# Designing a minibinder against an ArsR family regulator

The target was a bacterial transcriptional regulator of the ArsR family. All structures and binding outcomes described here were computed, not measured in a laboratory.

Target sequence: MPTDVLSTTFAALADPTRRAILARLRSGECSVTELAEPFDMSMPAVSKHLRVLERAGLIERRRDAQWRRCRINAGPLKEVVDWAEHYRHLWEERLDRMDVYLQELQAKEKSHGRKQRGK

Starting design: SKSKEKEEILKSAQKSYNRAMRILNELLKFLKKNGDSSSETIKFIKETKKFYEFLPFVYVIVALS

Predicted structure:
């Protein structure tokens, strides 16, 4: 599995603004102007995010009669899904163990809170 | 039906994301609070968190495309 594709994709998706941009593009192609207004961002700031997404291969530009319309490219996302499904049982098992650990920590904090109530 | 099945898969992915974010963020919070966080444990939690941060959008785009 190419780690460069996964690492680039994970880095691009780590930013909540970039995730929100992709969510908007899921509903249809958008121009930079259409993306900038809802996010209350300058066009240069939106363009910076779009360059990161494009470099990761997560969007592509369409050359119809309209310049700079962006759409989602699902290819790198499909690779992430395939990778995740291949290891799903491992990830879910690890999450279950972390959940047990978290419950133990929360139980200790709850016990300390009871003592502090002055009983 | 296919439409109902796809909707159930997306709901399951969203539930898994919400659960994972709750567990992982609370763990990071506890470990940061006591200062007893090994770099390996924090690294593992952050890597797991990155995996789950993408799932809702990834599943929607791929499964429905």
């Amino acid at each position: 599995m190419p780690t460069d594709v996964l690492s680039t994709t994970f880095a691009a998706l780590a930013d909540p603004t970039r995730r929100a941009i992709l969510a908007r593009l899921r509903s249809g192609e958008c121009s930079v102007t259409e993306l900038a207004e809802p996010f209350d961002m300058s066009m240069p700031a939106v363009s910076k995010h779009l360059r990161v997404l494009e470099r990761a291969g997560l969007i592509e530009r369409r050359r119809d009669a309209q310049w700079r319309r962006c759409r989602i490219n699902a290819g790198p996302l499909k690779e992430v899904v395939d990778w995740a499904e291949h290891y799903r049982h491992l990830w879910e098992e690890r999450l279950d163990r972390m959940d047990v650990y978290l419950q133990e920590l929360q139980a200790k904090e709850k016990s300390h809170g009871r003592k502090q109530r002055g009983k | 039906s296919k439409s109902k099945e796809k909707e159930e898969i997306l709901k399951s992915a969203q539930k898994s994301y919400n659960r994972a974010m709750r567990i992982l963020n609370e763990l990071l919070k506890f470990l940061k609070k006591n200062g007893d966080s090994s770099s390996e444990t924090i690294k593992f939690i952050k890597e797991t968190k990155k995996f789950y941060e993408f799932l809702p959008f990834v599943y929607v785009i791929v499964a429905l495309s």

The starting design was a 65-residue minibinder with two helices, and the modeling could not settle on how it sat against the target. Each step made one or two substitutions in the incumbent, the best design up to that point.

Step 1. Modeling suggested that, with R19Y and R22K in helix 1, the binder lost affinity. One arginine became aromatic and the other kept its charge. Neither design had a reliable placement, so contacts could not explain the loss, and the starting design remained the incumbent.

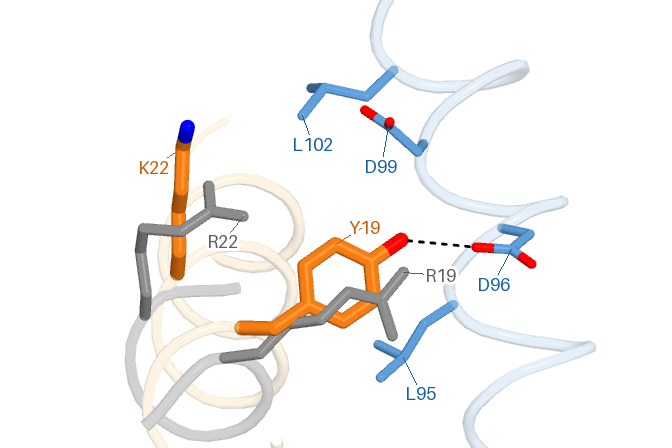
R19Y and R22K near target Leu95, Asp96, Asp99 and Leu102, with old side chains in gray, new ones in orange and target residues in blue. Throughout, dashed lines are the polar contacts of just the one model drawn; the text goes by what most predictions agree on, which may be fewer bonds.

Step 2. Given K33A, the binder was expected to bind about as before. Removing this positive charge late in helix 1 left its position on the target unresolved, and the substitution was not kept.

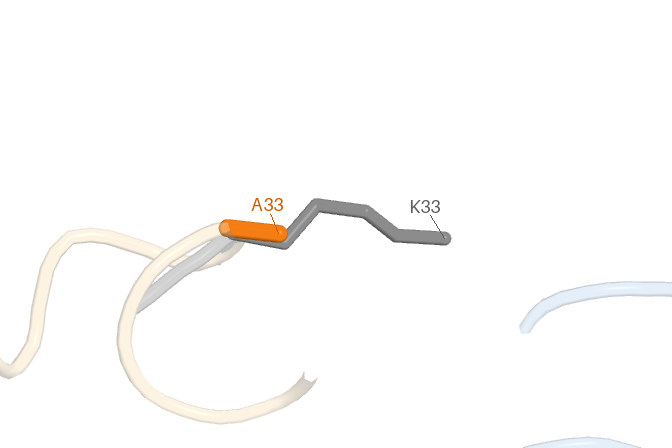
K33A, with the old binder laid onto the new pose and no target residue close enough to draw.

Step 3. The F57E variant was predicted to bind about as tightly as the incumbent, which stayed. An aromatic ring on helix 2 became an acid, but without a defined interface the tie said little about what this position preferred.

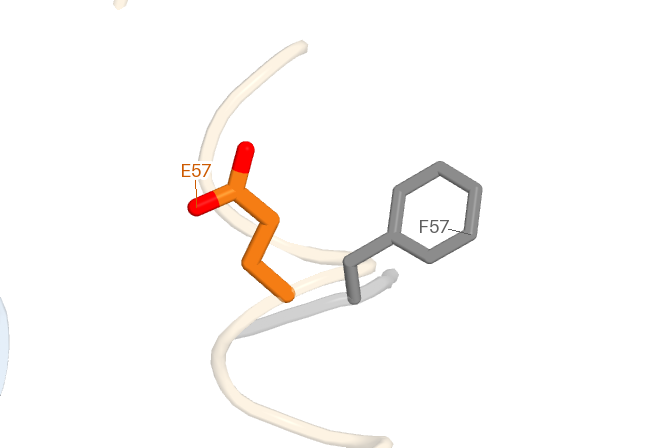
F57E, with the old binder overlaid on the new pose and no target residue within drawing range.

Step 4. Engineered into the incumbent, L27D and L55Q loosened predicted binding and were dropped. Each helix traded a leucine for a polar residue, and the pose stayed uncertain. Lost hydrophobic surface or aspartate's poor fit in helices may have contributed.

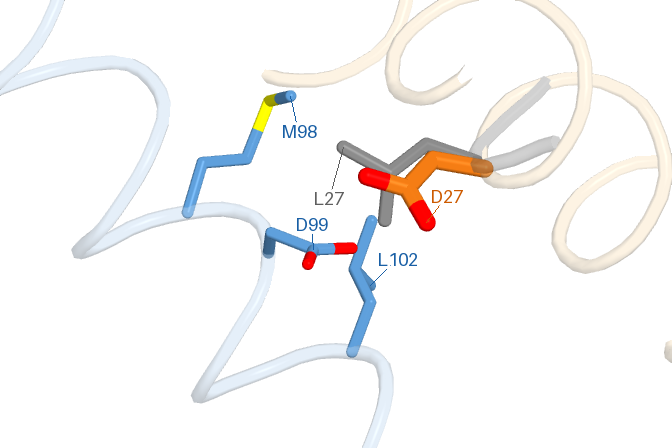
L27D near target Met98, Asp99 and Leu102, with the old binder laid onto the new pose.

Step 5. The variant with I23F and L27F showed a computed loss in affinity and was set aside. Larger, aromatic side chains on helix 1 still gave no dependable pose, leaving no contacts to interpret.

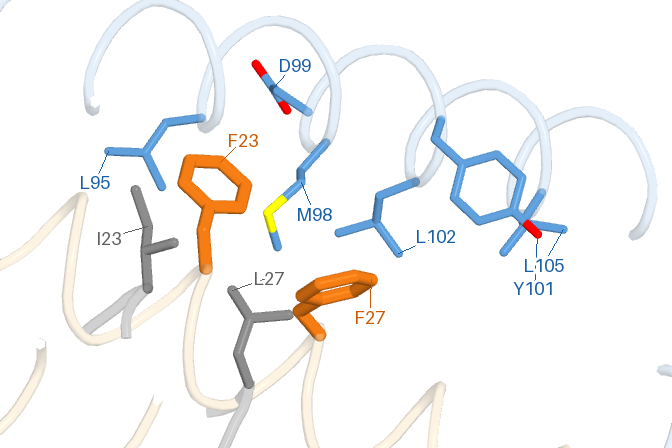
I23F and L27F among target Leu95, Met98, Asp99, Tyr101, Leu102 and Leu105.

Step 6. Modeling suggested that, upon F54I, the binder gained a great deal of affinity. It now took a well-defined position, with Ile54 on helix 2 resting against target Phe10, Leu13 and Ala14. Isoleucine is hydrophobic but smaller than phenylalanine, and it probably fitted this nonpolar patch where a rigid ring could not. This variant became the incumbent.

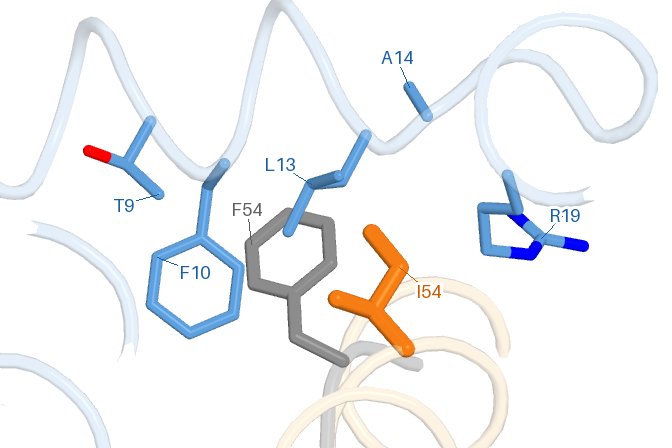
F54I beside target Thr9, Phe10, Leu13, Ala14 and Arg19.

Step 7. Given I54Y, the binder was expected to bind far worse. The defined pose disappeared, and with it the packing against target Phe10, Leu13 and Ala14. Both aromatic residues at position 54 had now fared poorly, which suggested limited room there. Ile54 stayed.

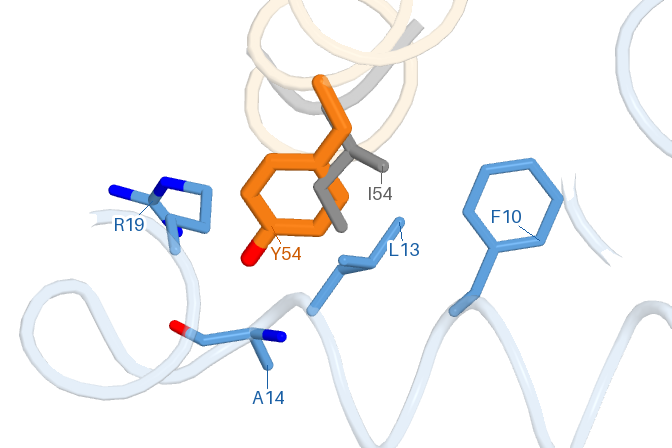
I54Y beside target Phe10, Leu13, Ala14 and Arg19.

Step 8. The variant with E26Y and F57M was predicted to bind far less tightly than the incumbent and was discarded. Binder Glu26 had lain against target Leu102, and binder Phe57 against target Arg19 and Leu22. The variant could not be placed reliably, and with both helices changed, neither substitution could be singled out.

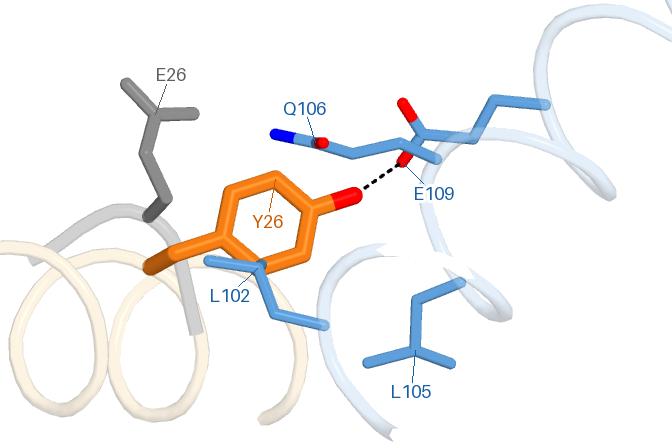
E26Y near target Leu102, Leu105, Gln106 and Glu109.

Step 9. Built into the incumbent, I23K loosened predicted binding. Ile23 on helix 1 had nestled against target Leu95, Met98 and Asp99. Lysine formed a salt bridge with Asp99 but gave up the hydrophobic partners, and binder Phe44 also lost touch with Met98. The charge pair apparently did not repay the lost packing, so Ile23 was retained.

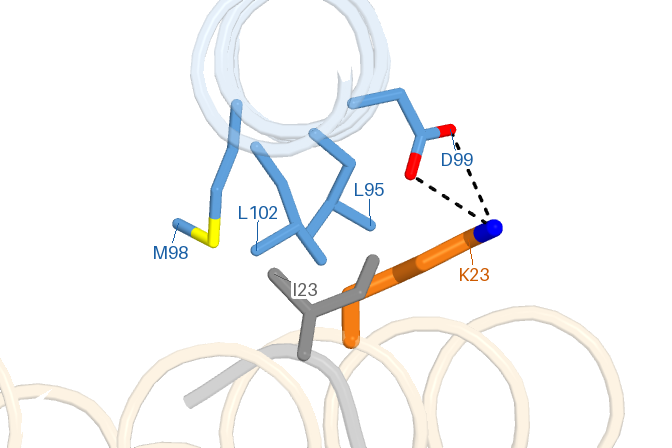
I23K among target Leu95, Met98, Asp99 and Leu102.

Step 10. Variant F51E showed a computed loss in affinity and was not kept. Phe51 on helix 2 had sat in an aromatic cluster of target Phe10, Trp83 and Trp91, whereas glutamate only grazed Phe10. Binder Leu55 picked up contact with Phe10, but that seemed a poor replacement for a ring among rings.

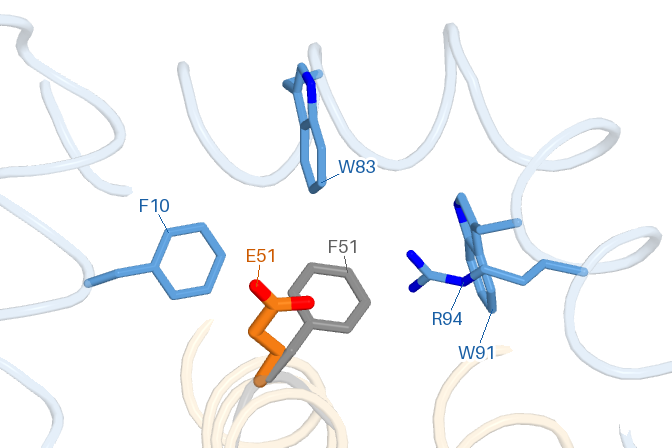
F51E near target Phe10, Trp83, Trp91 and Arg94.

Step 11. Modeling suggested that, with L27K and V62I, the binder lost much of its affinity. Binder Leu27 had met target Met98, Tyr101 and Leu102, while binder Val62 had met target Leu77, Lys78 and Val81. No clear pose survived, and the pair was dropped. A charge in a hydrophobic patch looked the harsher change, though crowding by isoleucine could not be excluded.

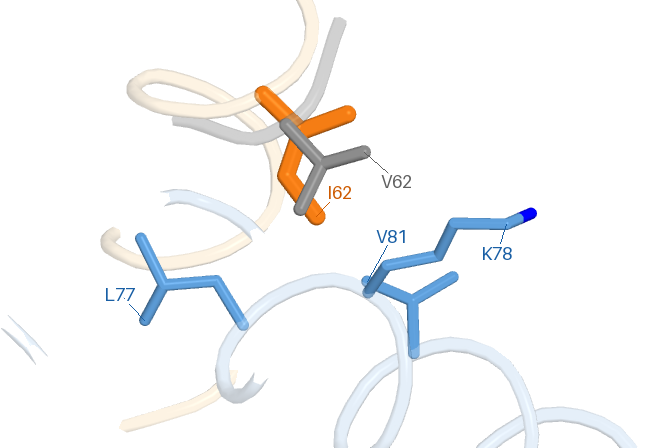
V62I beside target Leu77, Lys78 and Val81.

Step 12. Given F51D, the binder was expected to bind far worse. In place of the packing against target Phe10, Trp83 and Trp91, there was no trustworthy pose at all. Aspartate carries glutamate's charge with even less nonpolar surface, which may explain why it cost more. Phe51 stayed.

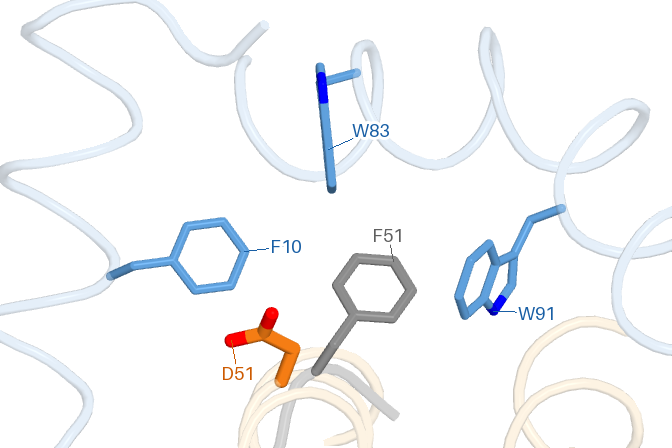
F51D near target Phe10, Trp83 and Trp91.

Step 13. The F57L variant was predicted to bind more tightly than the incumbent and replaced it. Phenylalanine had touched target Arg19 and Leu22, while leucine touched target Arg19 and Ala23. Farther along helix 2, binder Val60 reached target Arg26 and binder Ile61 reached target Leu22 and Ile72, although binder Leu55 left target Ala84. The smaller side chain probably let this end of the helix settle closer.

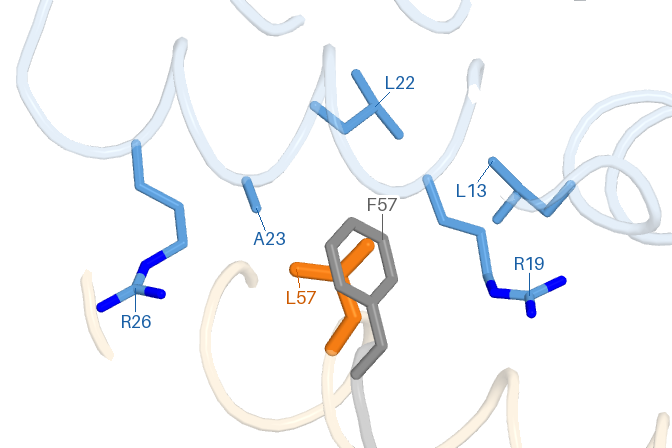
F57L among target Leu13, Arg19, Leu22, Ala23 and Arg26.

Step 14. Introduced into the incumbent, V58A left predicted binding about the same. Val58 on helix 2 had contacted target Leu77 and Val80, and alanine kept only Leu77. Binder Ile61 gained target Ala74 while binder Tyr59 lost target Ala84, so small adjustments may have balanced out. With no clear gain, Val58 was retained.

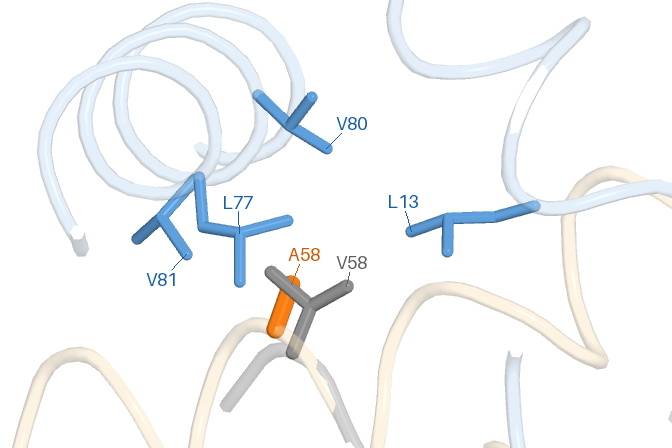
V58A near target Leu13, Leu77, Val80 and Val81.

Step 15. Variant L64S showed a computed gain in affinity and became the incumbent. At the tip of helix 2, leucine and serine alike only brushed target Arg26, and the salt bridge from binder Glu53 to target Arg19 was lost. The contacts did not explain the gain, though a polar residue may suit the edge of the interface.

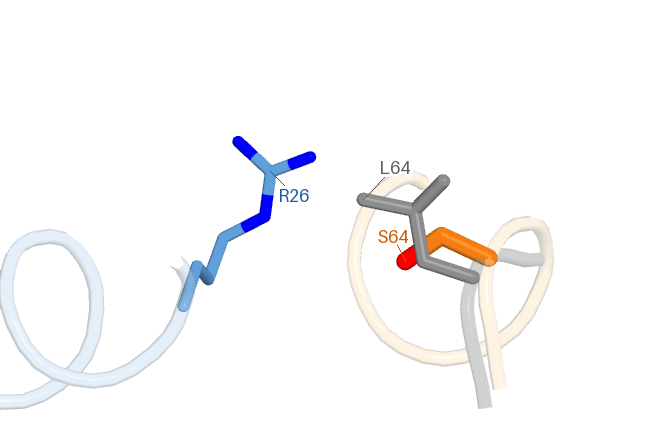
L64S near target Arg26.

Step 16. Modeling suggested that, with I23T and V62R, the binder suffered a large loss of affinity. Binder Ile23 had been lying against target Met98 and Asp99, and binder Val62 against target Leu77, Lys78 and Val81. The variant had no settled pose and was rejected. Both substitutions put polar groups at packing sites, and either could have been responsible.

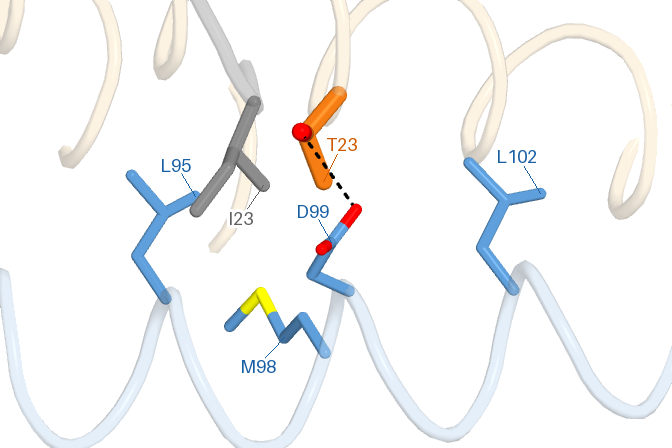
I23T among target Leu95, Met98, Asp99 and Leu102.

Step 17. Given Y52I and Y59K, the binder was expected to bind far worse. On helix 2, Tyr52 had touched target Leu95, while Tyr59 had covered target Val81, Ala84 and Glu85 and hydrogen-bonded to Glu85. Without these rings the placement became uncertain. This step could not separate their effects, and the incumbent stood.

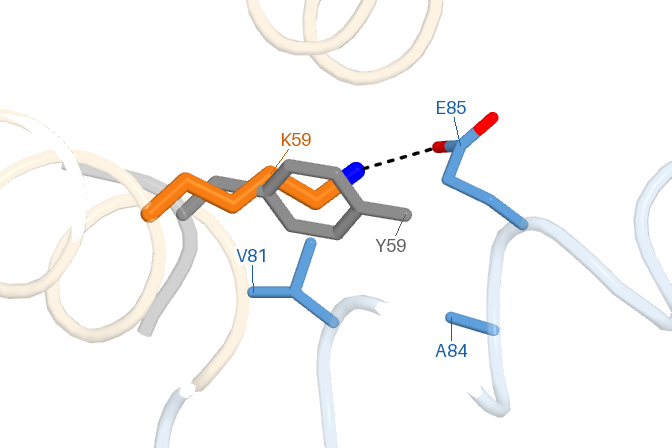
Y59K beside target Val81, Ala84 and Glu85.

Step 18. The variant with T48E and Y52H was predicted to bind more tightly than the incumbent, and both helix 2 substitutions were carried forward. Thr48 had scarcely reached target Met98, whereas Glu48 lay against Met98 and target Arg94, forming a salt bridge with the arginine. Position 52 switched from target Leu95 to Trp91. Elsewhere, binder Leu24 took up Leu95, binder Leu55 met Trp91 and binder Glu53 regained its bridge to target Arg19, while binder Ser12 lost a hydrogen bond to target Arg88. Charge pairing and repacking may both have helped, so the credit belonged to the pair.

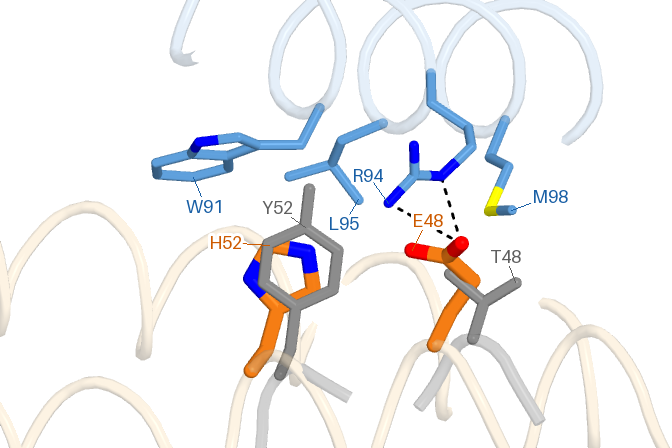
T48E and Y52H near target Trp91, Arg94, Leu95 and Met98.

Step 19. Engineered into the incumbent on its own, Y59K greatly loosened predicted binding and was rejected. Tyr59 had rested on target Val81 and Glu85, with hydrogen bonds to Glu85 and target Arg88. Lysine kept Val81 and made a salt bridge with Glu85, but brought its positive charge close to Arg88. Binder Leu55 gained target Ala84, and binder Arg19 lost target Leu95. Repulsion and the loss of tyrosine's hydrogen bonds probably outweighed the new bridge, and this substitution may have driven much of the loss in step 17.

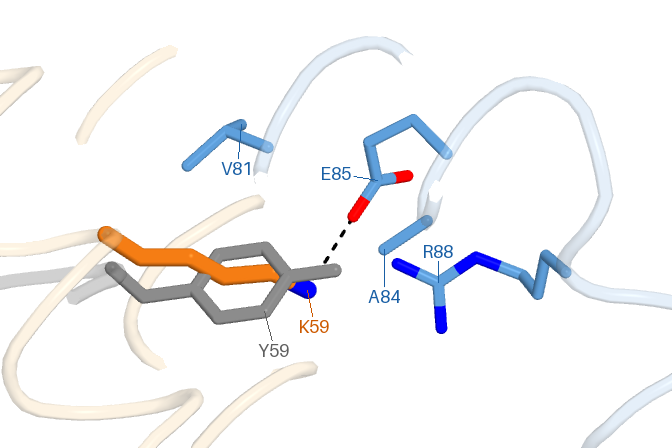
Y59K beside target Val81, Ala84, Glu85 and Arg88.

The best design was the one from step 18, carrying T48E, Y52H, F54I, F57L and L64S. It had a confidently modeled interface and was predicted to bind far better than the starting design.

Final design: SKSKEKEEILKSAQKSYNRAMRILNELLKFLKKNGDSSSETIKFIKEEKKFHEILPLVYVIVASS

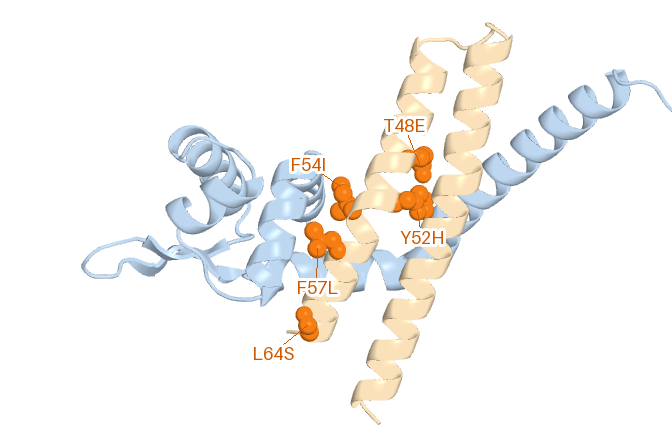
The whole final complex, with the target in pale blue, the binder in pale orange and side chains that differ from the start as orange spheres.

Overall, the predictions favored a hydrophobic face on helix 2 with carefully sized side chains. Binder position 51 did best with an aromatic ring against target Phe10, Trp83 and Trp91. Position 54 preferred isoleucine to a ring beside target Phe10 and Leu13, and position 57 preferred leucine to phenylalanine beside target Arg19, Leu22 and Ala23. Binder Val58, Ile61 and Val62 extended this face around target Leu77, with alanine tolerated at 58. On helix 1, nonpolar Ile23 and Leu27 covered the target patch of Leu95, Met98 and Leu102.

Around that core, the predictions favored polar groups matched to their neighbors: binder Tyr59 hydrogen-bonding to target Glu85 and Arg88, binder Glu48 and His52 together facing target Arg94 and Trp91, and serine at binder position 64. The final model also paired binder Arg19 with target Asp96 and Asp99, binder Lys33 with target Glu109, and binder Glu53 with target Arg19. The predictions argued against aromatic rings at binder position 54, acids at 51, and lysine at 23 or 59, even where the lysine gained a salt bridge.